Mutating a nanobody against a Novosphingobium HPt domain-containing protein

The target is an HPt domain-containing protein from Novosphingobium: MSWSTVSDLEDKLAPLRQRFLERLRGNLPALLALREDLEDEIARMELIAAAHKIAGMAGTMGYPELGAAARMLEEGLVYRPGETTMSRADIDKLTDCIRALIGKD

The starting nanobody, numbered sequentially like the target, is: QVQLQESGGGLVQAGGSLRLSCAGSGRFTSDLVVAWFRQAPGKEREFVSSIRLRSGTTVYRDSVKGRFTIARDNAANAVYLQMNSLKPEDTAVYYCAAYNLVSGETYWGQGTQVTVSS

Modelled complex:
Amino acid sequence: MSWSTVSDLEDKLAPLRQRFLERLRGNLPALLALREDLEDEIARMELIAAAHKIAGMAGTMGYPELGAAARMLEEGLVYRPGETTMSRADIDKLTDCIRALIGKD
Amino acid sequence: QVQLQESGGGLVQAGGSLRLSCAGSGRFTSDLVVAWFRQAPGKEREFVSSIRLRSGTTVYRDSVKGRFTIARDNAANAVYLQMNSLKPEDTAVYYCAAYNLVSGETYWGQGTQVTVSS
């Protein structure tokens, strides 16, 4: 792969990475709301979908810790649905990862 | 597509109150979380409050708890932010945002100015 080909790939990835980070910024208020609503099966389904999407994109965007946190949340919601205390902890880890990438708040 | 329009901003003395409205159109449905953000000049946009339209579950930033109340009117496709005991540090442009939890899409309004004078 030539030097110019590597530079071209980074140019194409930068806008995608920025759009991904902006989506995480919008996700944060929603994740915080769902954290308080885990007894609602629809909320659990929405969390699973959100976590799955984050996990699928995070590695490609260069954020493996974010991806791992999202996978942990998804797996807990899918395989241990009654463990709401653990699911809240998993959400807290995911939102901490998001805050670290986009800044506080 | 969701379209959002904020209203209700203005000038108010410290200690006063304002009620912001976020009117939604298009696919403004119960699977959204609607949030208020604010941005003061030279500062980053910051989260204020959110509400999950399906359940009515709310979240507040700590500095507005007890002073601000977010509420929904699903029949009117609207979300309100009641702001009481306003302080000069609440001065900002307030933005309404909606997040579709399944698609991951985010929609933003144009903003409404809130100015709190001492």

All structures and binding effects here are computed rather than measured, and may be mistaken.

The first mutant carries L101F in CDR3, where Leu101 rests against target Ala30 and Leu34. Predicted affinity increases greatly. Phe101 keeps those contacts and reaches target Glu46, probably because the ring covers more of this helical surface. Elsewhere, binder Val33 gains target Pro29, and framework Phe37 and Arg45 meet target Arg25, while binder Tyr99 leaves target Gly26 and binder Ser103 loses a backbone hydrogen bond to target Lys53. This mutant becomes the current lead.

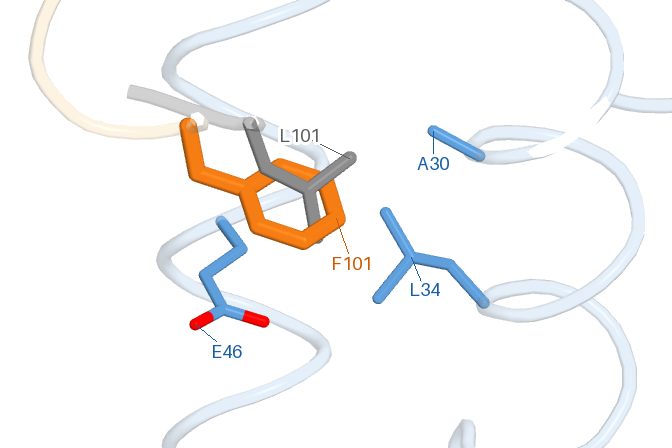
L101F with target Ala30, Leu34 and Glu46, showing the old side chain in gray, the new one in orange and target residues in blue. These views use one predicted model apiece and draw its polar contacts as dashes; some don't hold up in repeat predictions, and the text doesn't count them.

R52L changes a CDR2 arginine that touches target Leu34 and Ala43 and forms salt bridges with Asp37, Asp40 and Glu46. By the model, the mutant is far less likely to bind than the current lead. It cannot be placed reliably on the target. Leucine offers nonpolar surface but no charge, so the likely cause is the loss of pairing with this acidic patch.

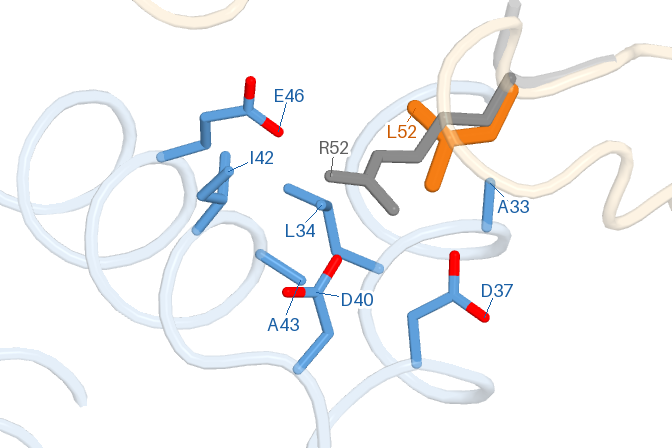
R52L laid onto the current lead's pose, with target Leu34, Asp37, Asp40, Ala43 and Glu46.

F101A removes the CDR3 ring lying against target Ala30, Leu34 and Glu46. Predicted affinity decreases. Ala101 retains only the Glu46 contact, and the links from binder Val33 to target Pro29 and binder Arg45 to target Arg25 disappear. A methyl group seems too small to reach the nonpolar surface that both leucine and phenylalanine cover.

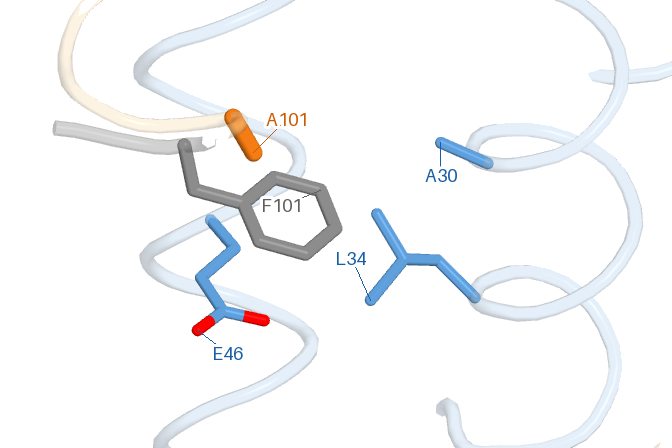
F101A beside target Ala30, Leu34 and Glu46.

F101D and G104Q come together in CDR3. Phe101 contacts target Ala30, Leu34 and Glu46, and Gly104 makes a backbone hydrogen bond to target Arg23. Predicted affinity falls sharply, and no dependable binding geometry emerges. Aspartate would put a negative charge against nonpolar residues and near target Glu46, a plausible penalty, though its effect cannot be separated from the glutamine's.

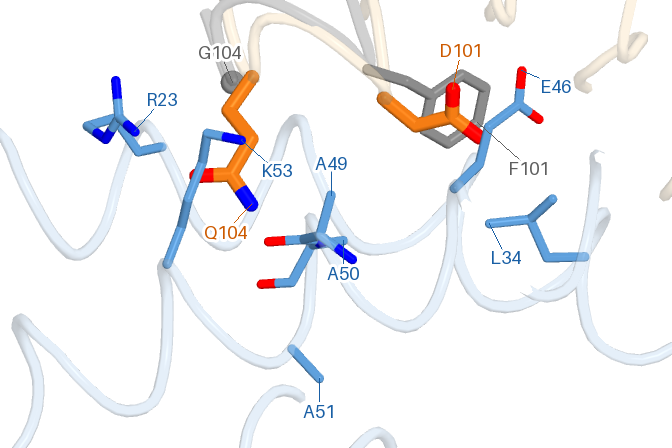
F101D and G104Q overlaid on the current lead's pose, with target residues including Arg23, Leu34, Glu46 and Lys53.

T57S takes a methyl group from CDR2 Thr57, which sits against target Glu36 and Asp37 and hydrogen bonds to Asp37. The model rates this mutant less likely to bind. Ser57 keeps the hydrogen bond but loses the packing, and binder Val33 trades target Pro29 for Ala33. The methyl group apparently supplies a close fit that the hydroxyl alone cannot.

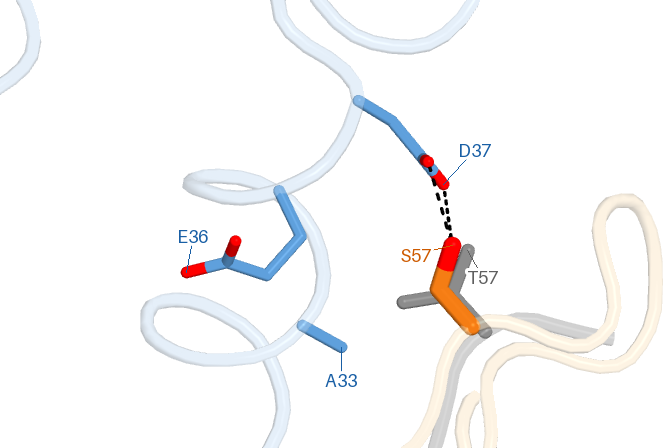
T57S near target Ala33, Glu36 and Asp37.

S55D and T57V replace CDR2 residues that each hydrogen bond to target Asp37, with Thr57 also touching target Glu36. There is a large decrease in predicted affinity, and the binder's placement becomes uncertain. Aspartate would face a like charge, while valine keeps threonine's shape without its hydroxyl. Either mutation, or both, could be responsible.

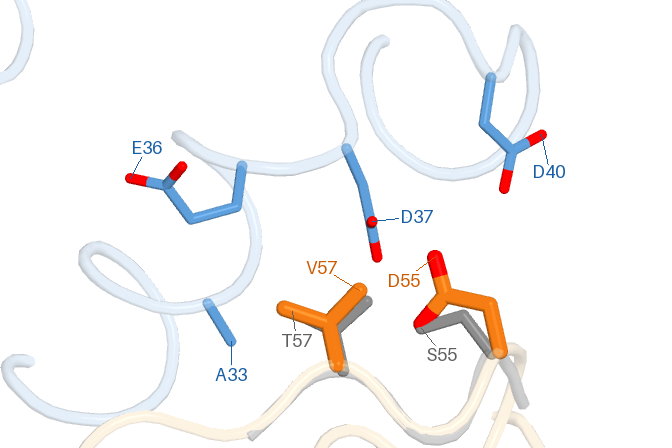
S55D and T57V laid onto the current lead's pose, with target Ala33, Glu36, Asp37 and Asp40.

F101Y and G104D alter the CDR3 ring that meets target Ala30, Leu34 and Glu46 and the glycine that hydrogen bonds to target Arg23. Binding becomes much less likely, by the model. Asp104 forms a salt bridge with target Arg23, but Tyr101 keeps only target Glu46, and binder Phe37 and Arg45 lose target Arg25. The added hydroxyl may suit the nonpolar surface poorly, or the aspartate may shift the loop. In either case, a new salt bridge does not guarantee a better prediction.

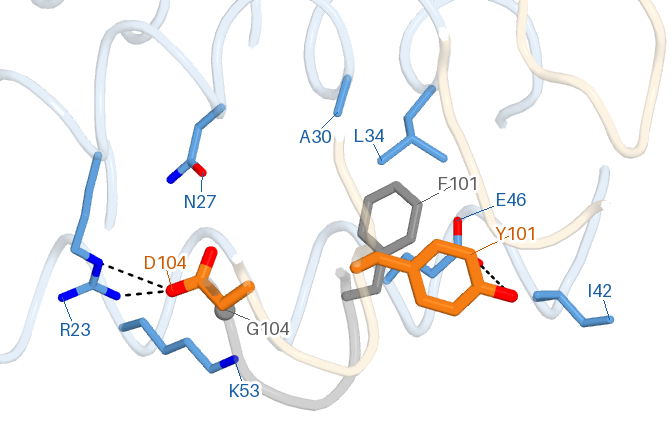
F101Y and G104D with target residues including Arg23, Ala30, Leu34 and Glu46.

S55F in CDR2 is paired with S103K in CDR3. Ser55 hydrogen bonds to target Asp37, and Ser103 only grazes target Lys53. Predicted affinity drops steeply, with no convincing complex. Phenylalanine puts nonpolar bulk where a hydroxyl met a carboxylate, and the new lysine may repel target Lys53, but the share of each is unknown.

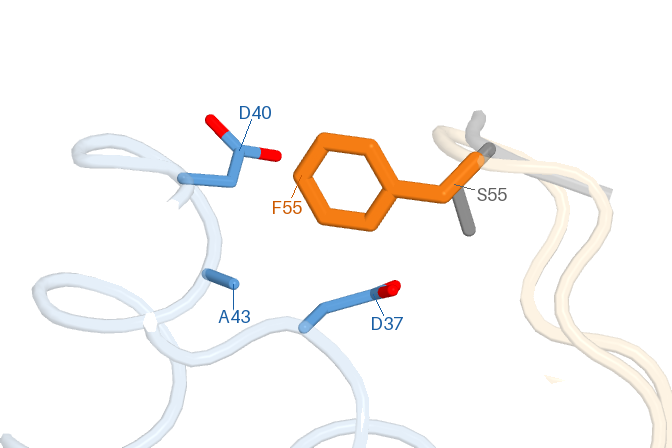
S55F overlaid on the current lead's pose, with target Asp37, Asp40 and Ala43.

R54D and F101I also span CDR2 and CDR3. Arg54 lies against target Ile42 and forms a salt bridge with Glu46, while Phe101 covers target Ala30, Leu34 and Glu46. The model finds this mutant far less likely to bind and settles on no clear arrangement. Charge reversal beside target Glu46 is a likely cost, and branched isoleucine may also fill the ring's space poorly.

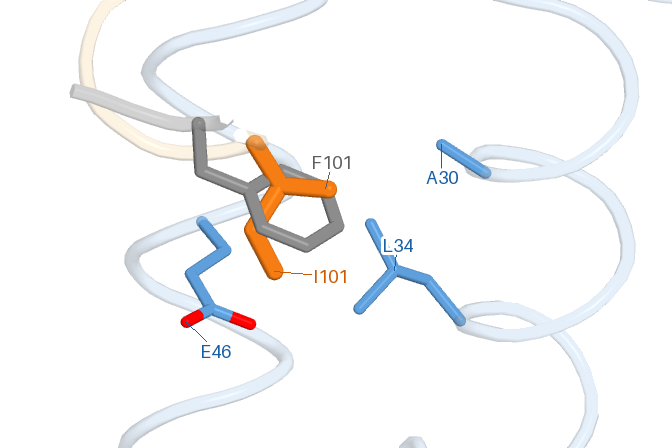
F101I laid onto the current lead's pose, with target Ala30, Leu34 and Glu46.

R54L alone replaces the CDR2 arginine that meets target Ile42 and Glu46. Predicted affinity decreases greatly, and the modelled complex is too uncertain to read contacts from. Leucine could in principle still lie against target Ile42, so the result suggests that this position needs a long, positive side chain near the acidic patch.

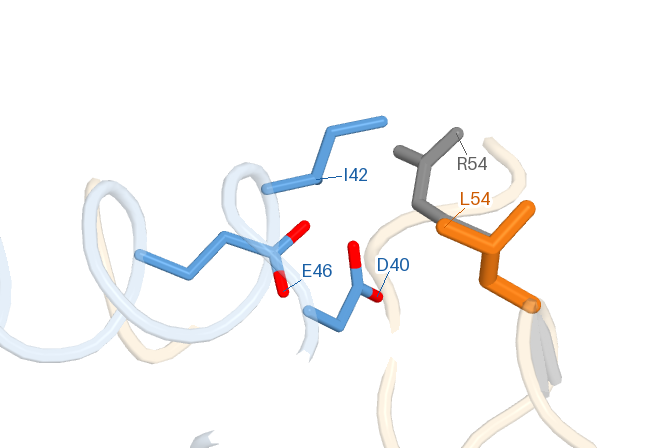
R54L overlaid on the current lead's pose, with target Asp40, Ile42 and Glu46.

G104R adds a long, charged side chain to CDR3, where Gly104 has a backbone hydrogen bond to target Arg23. By the model, the mutant is more likely to bind. Arg104 only brushes target Arg23 and Ala49, binder Arg52 gains target Ala33, and binder Arg54 loses its salt bridge to target Glu46. These contacts do not explain the gain, although extra positive charge near an acidic surface may help. G104R joins L101F in the current lead.

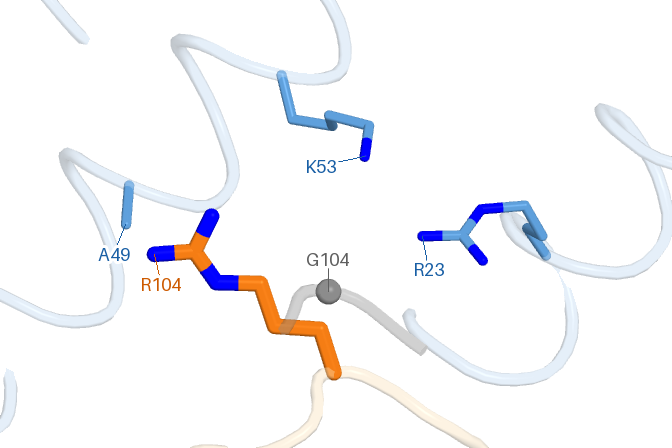
G104R with target Arg23, Ala49 and Lys53.

S103T adds a methyl group to CDR3 Ser103, which has no lasting contact with the target in the current lead. A large decrease in predicted affinity follows. Thr103 makes no consistent contact either, so the interface offers no direct explanation. Branching next to the backbone may disturb the loop that presents Phe101.

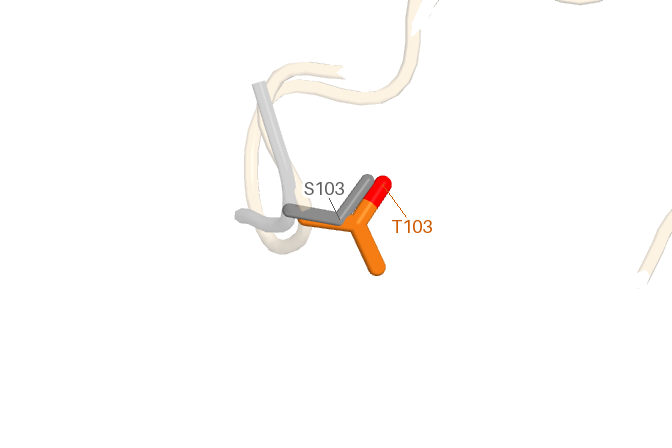
S103T, with no target residue close enough to draw.

R52A and R104L remove arginines from CDR2 and CDR3. Arg52 touches target Ala33, Leu34 and Ala43 and pairs with Asp37, Asp40 and Glu46, whereas Arg104 just skims target Arg23 and Ala49. The mutant is much less likely to bind, by the model, and has no trustworthy placement. This agrees with R52L in suggesting that the acidic patch needs Arg52, though R104L may contribute.

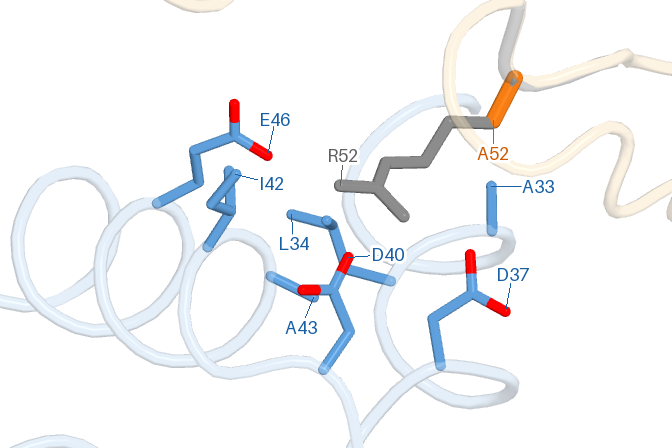
R52A laid onto the current lead's pose, with target Ala33, Leu34, Asp37, Asp40, Ala43 and Glu46.

S50L and T57R both enlarge CDR2 side chains. Ser50 lies at the edge of contact with target Pro29 and Ala33, and Thr57 meets target Glu36 and hydrogen bonds to Asp37. Predicted affinity falls far below the current lead's, and the binding geometry is unresolved. Leucine may crowd the target helix, and arginine, despite its complementary charge, may not fit where threonine does.

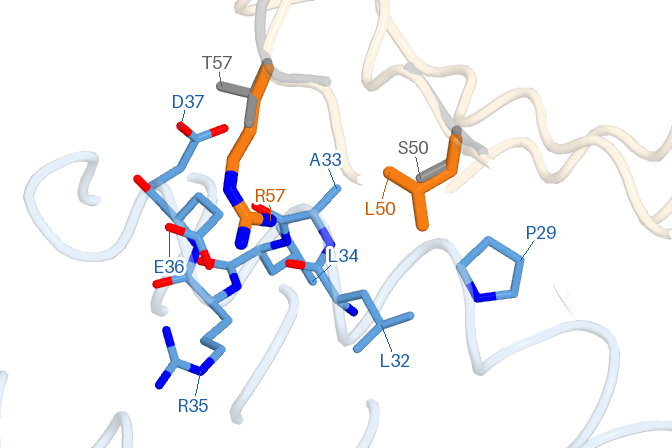
S50L and T57R overlaid on the current lead's pose, with target residues including Pro29, Ala33, Glu36 and Asp37.

V34I in CDR1 and T58I in CDR2 change residues that make no regular contact with the target. Predicted affinity increases. Neither isoleucine engages the target, but the salt bridge to target Glu46 passes from binder Arg52 to Arg104. The effect is probably indirect, perhaps through packing within the nanobody that adjusts its loops, and cannot be assigned to either mutation alone. Both are carried into the current lead.

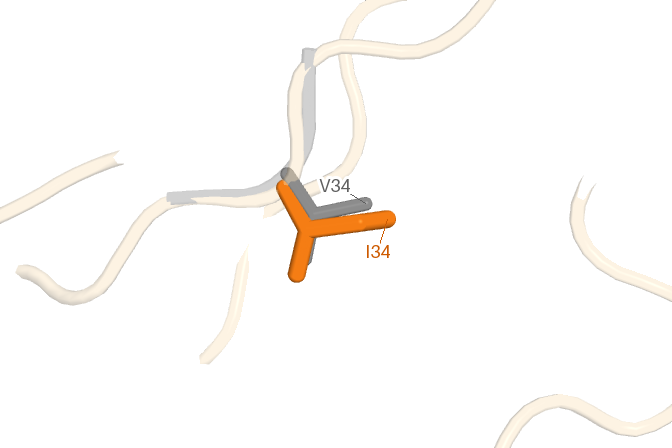
V34I, with no target residue near enough to be shown.

R104S shortens the CDR3 arginine now paired with target Glu46. Predicted affinity is essentially unchanged. Ser104 touches and hydrogen bonds to target Lys53, binder Arg52 regains target Ala43 and Glu46, and binder Asp31 comes close to the like charge of that glutamate. The gains and losses appear to cancel, and the current lead keeps Arg104.

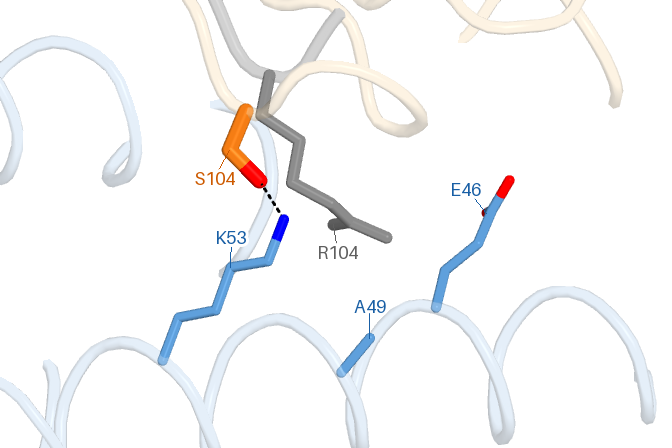
R104S with target Glu46, Ala49 and Lys53.

S50R and F101D put charges at CDR2 Ser50, which lightly contacts target Pro29, and CDR3 Phe101, which covers target Ala30, Leu34 and Glu46. The model makes binding far less likely and yields no reliable complex. Arginine may be too bulky at position 50, and aspartate gives up the ring's nonpolar contacts. Both readings fit earlier mutants, but neither mutation is tested alone.

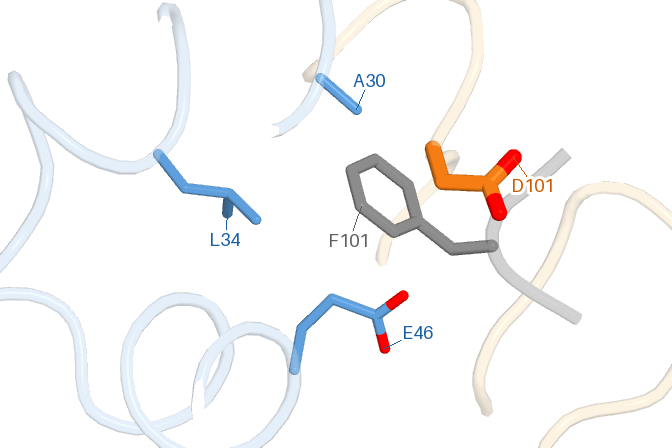
F101D beside target Ala30, Leu34 and Glu46.

The best design overall carries V34I, T58I, L101F and G104R, with a confidently modelled interface and far higher predicted affinity than the start: QVQLQESGGGLVQAGGSLRLSCAGSGRFTSDLVIAWFRQAPGKEREFVSSIRLRSGTIVYRDSVKGRFTIARDNAANAVYLQMNSLKPEDTAVYYCAAYNFVSRETYWGQGTQVTVSS

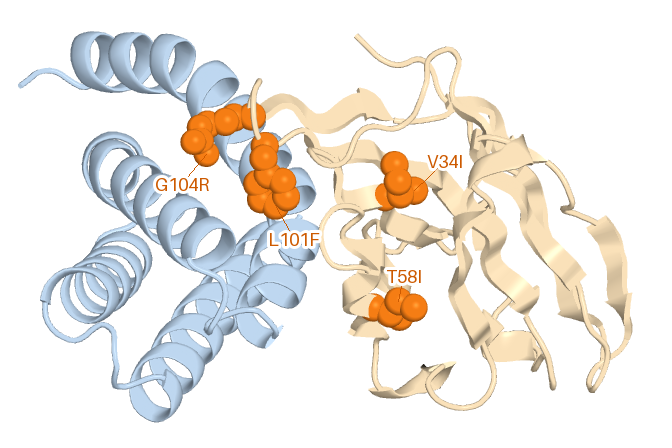
The whole final complex, with the target in pale blue, the binder in pale orange and the side chains that differ from the start as orange spheres.

The predictions favor a binder that meets the target's acidic patch with positive charge and small hydroxyl side chains from CDR2. Binder Arg52 pairs with target Asp37 and Asp40, and binder Arg54 lies against target Ile42. Leucine replaces neither, even though Arg54's salt bridge to target Glu46 appears dispensable. Binder Ser55 and Thr57 hydrogen bond to target Asp37, with threonine preferred over serine at 57.

They also favor nonpolar cover for the neighboring helical surface. At binder position 101, against target Ala30 and Leu34, phenylalanine does better than leucine or alanine and gives the largest predicted gain. Binder Val33, Ala35, Phe37 and Phe47 gather around target Pro29, and framework Glu44, Arg45 and Trp108 engage target Arg25, though these positions are untested. Binder position 104 is more tolerant: arginine improves on glycine, and serine does about as well as arginine. Isoleucines at binder positions 34 and 58 help as a pair, apparently indirectly.

The changes to avoid, by the model, are removing the arginines at binder positions 52 and 54, shrinking Phe101 or Thr57, and putting threonine at 103. Acidic residues at 54, 55 or 101 and bulky ones at 50, 55 or 57 also look unfavorable, although that evidence comes only from paired mutations.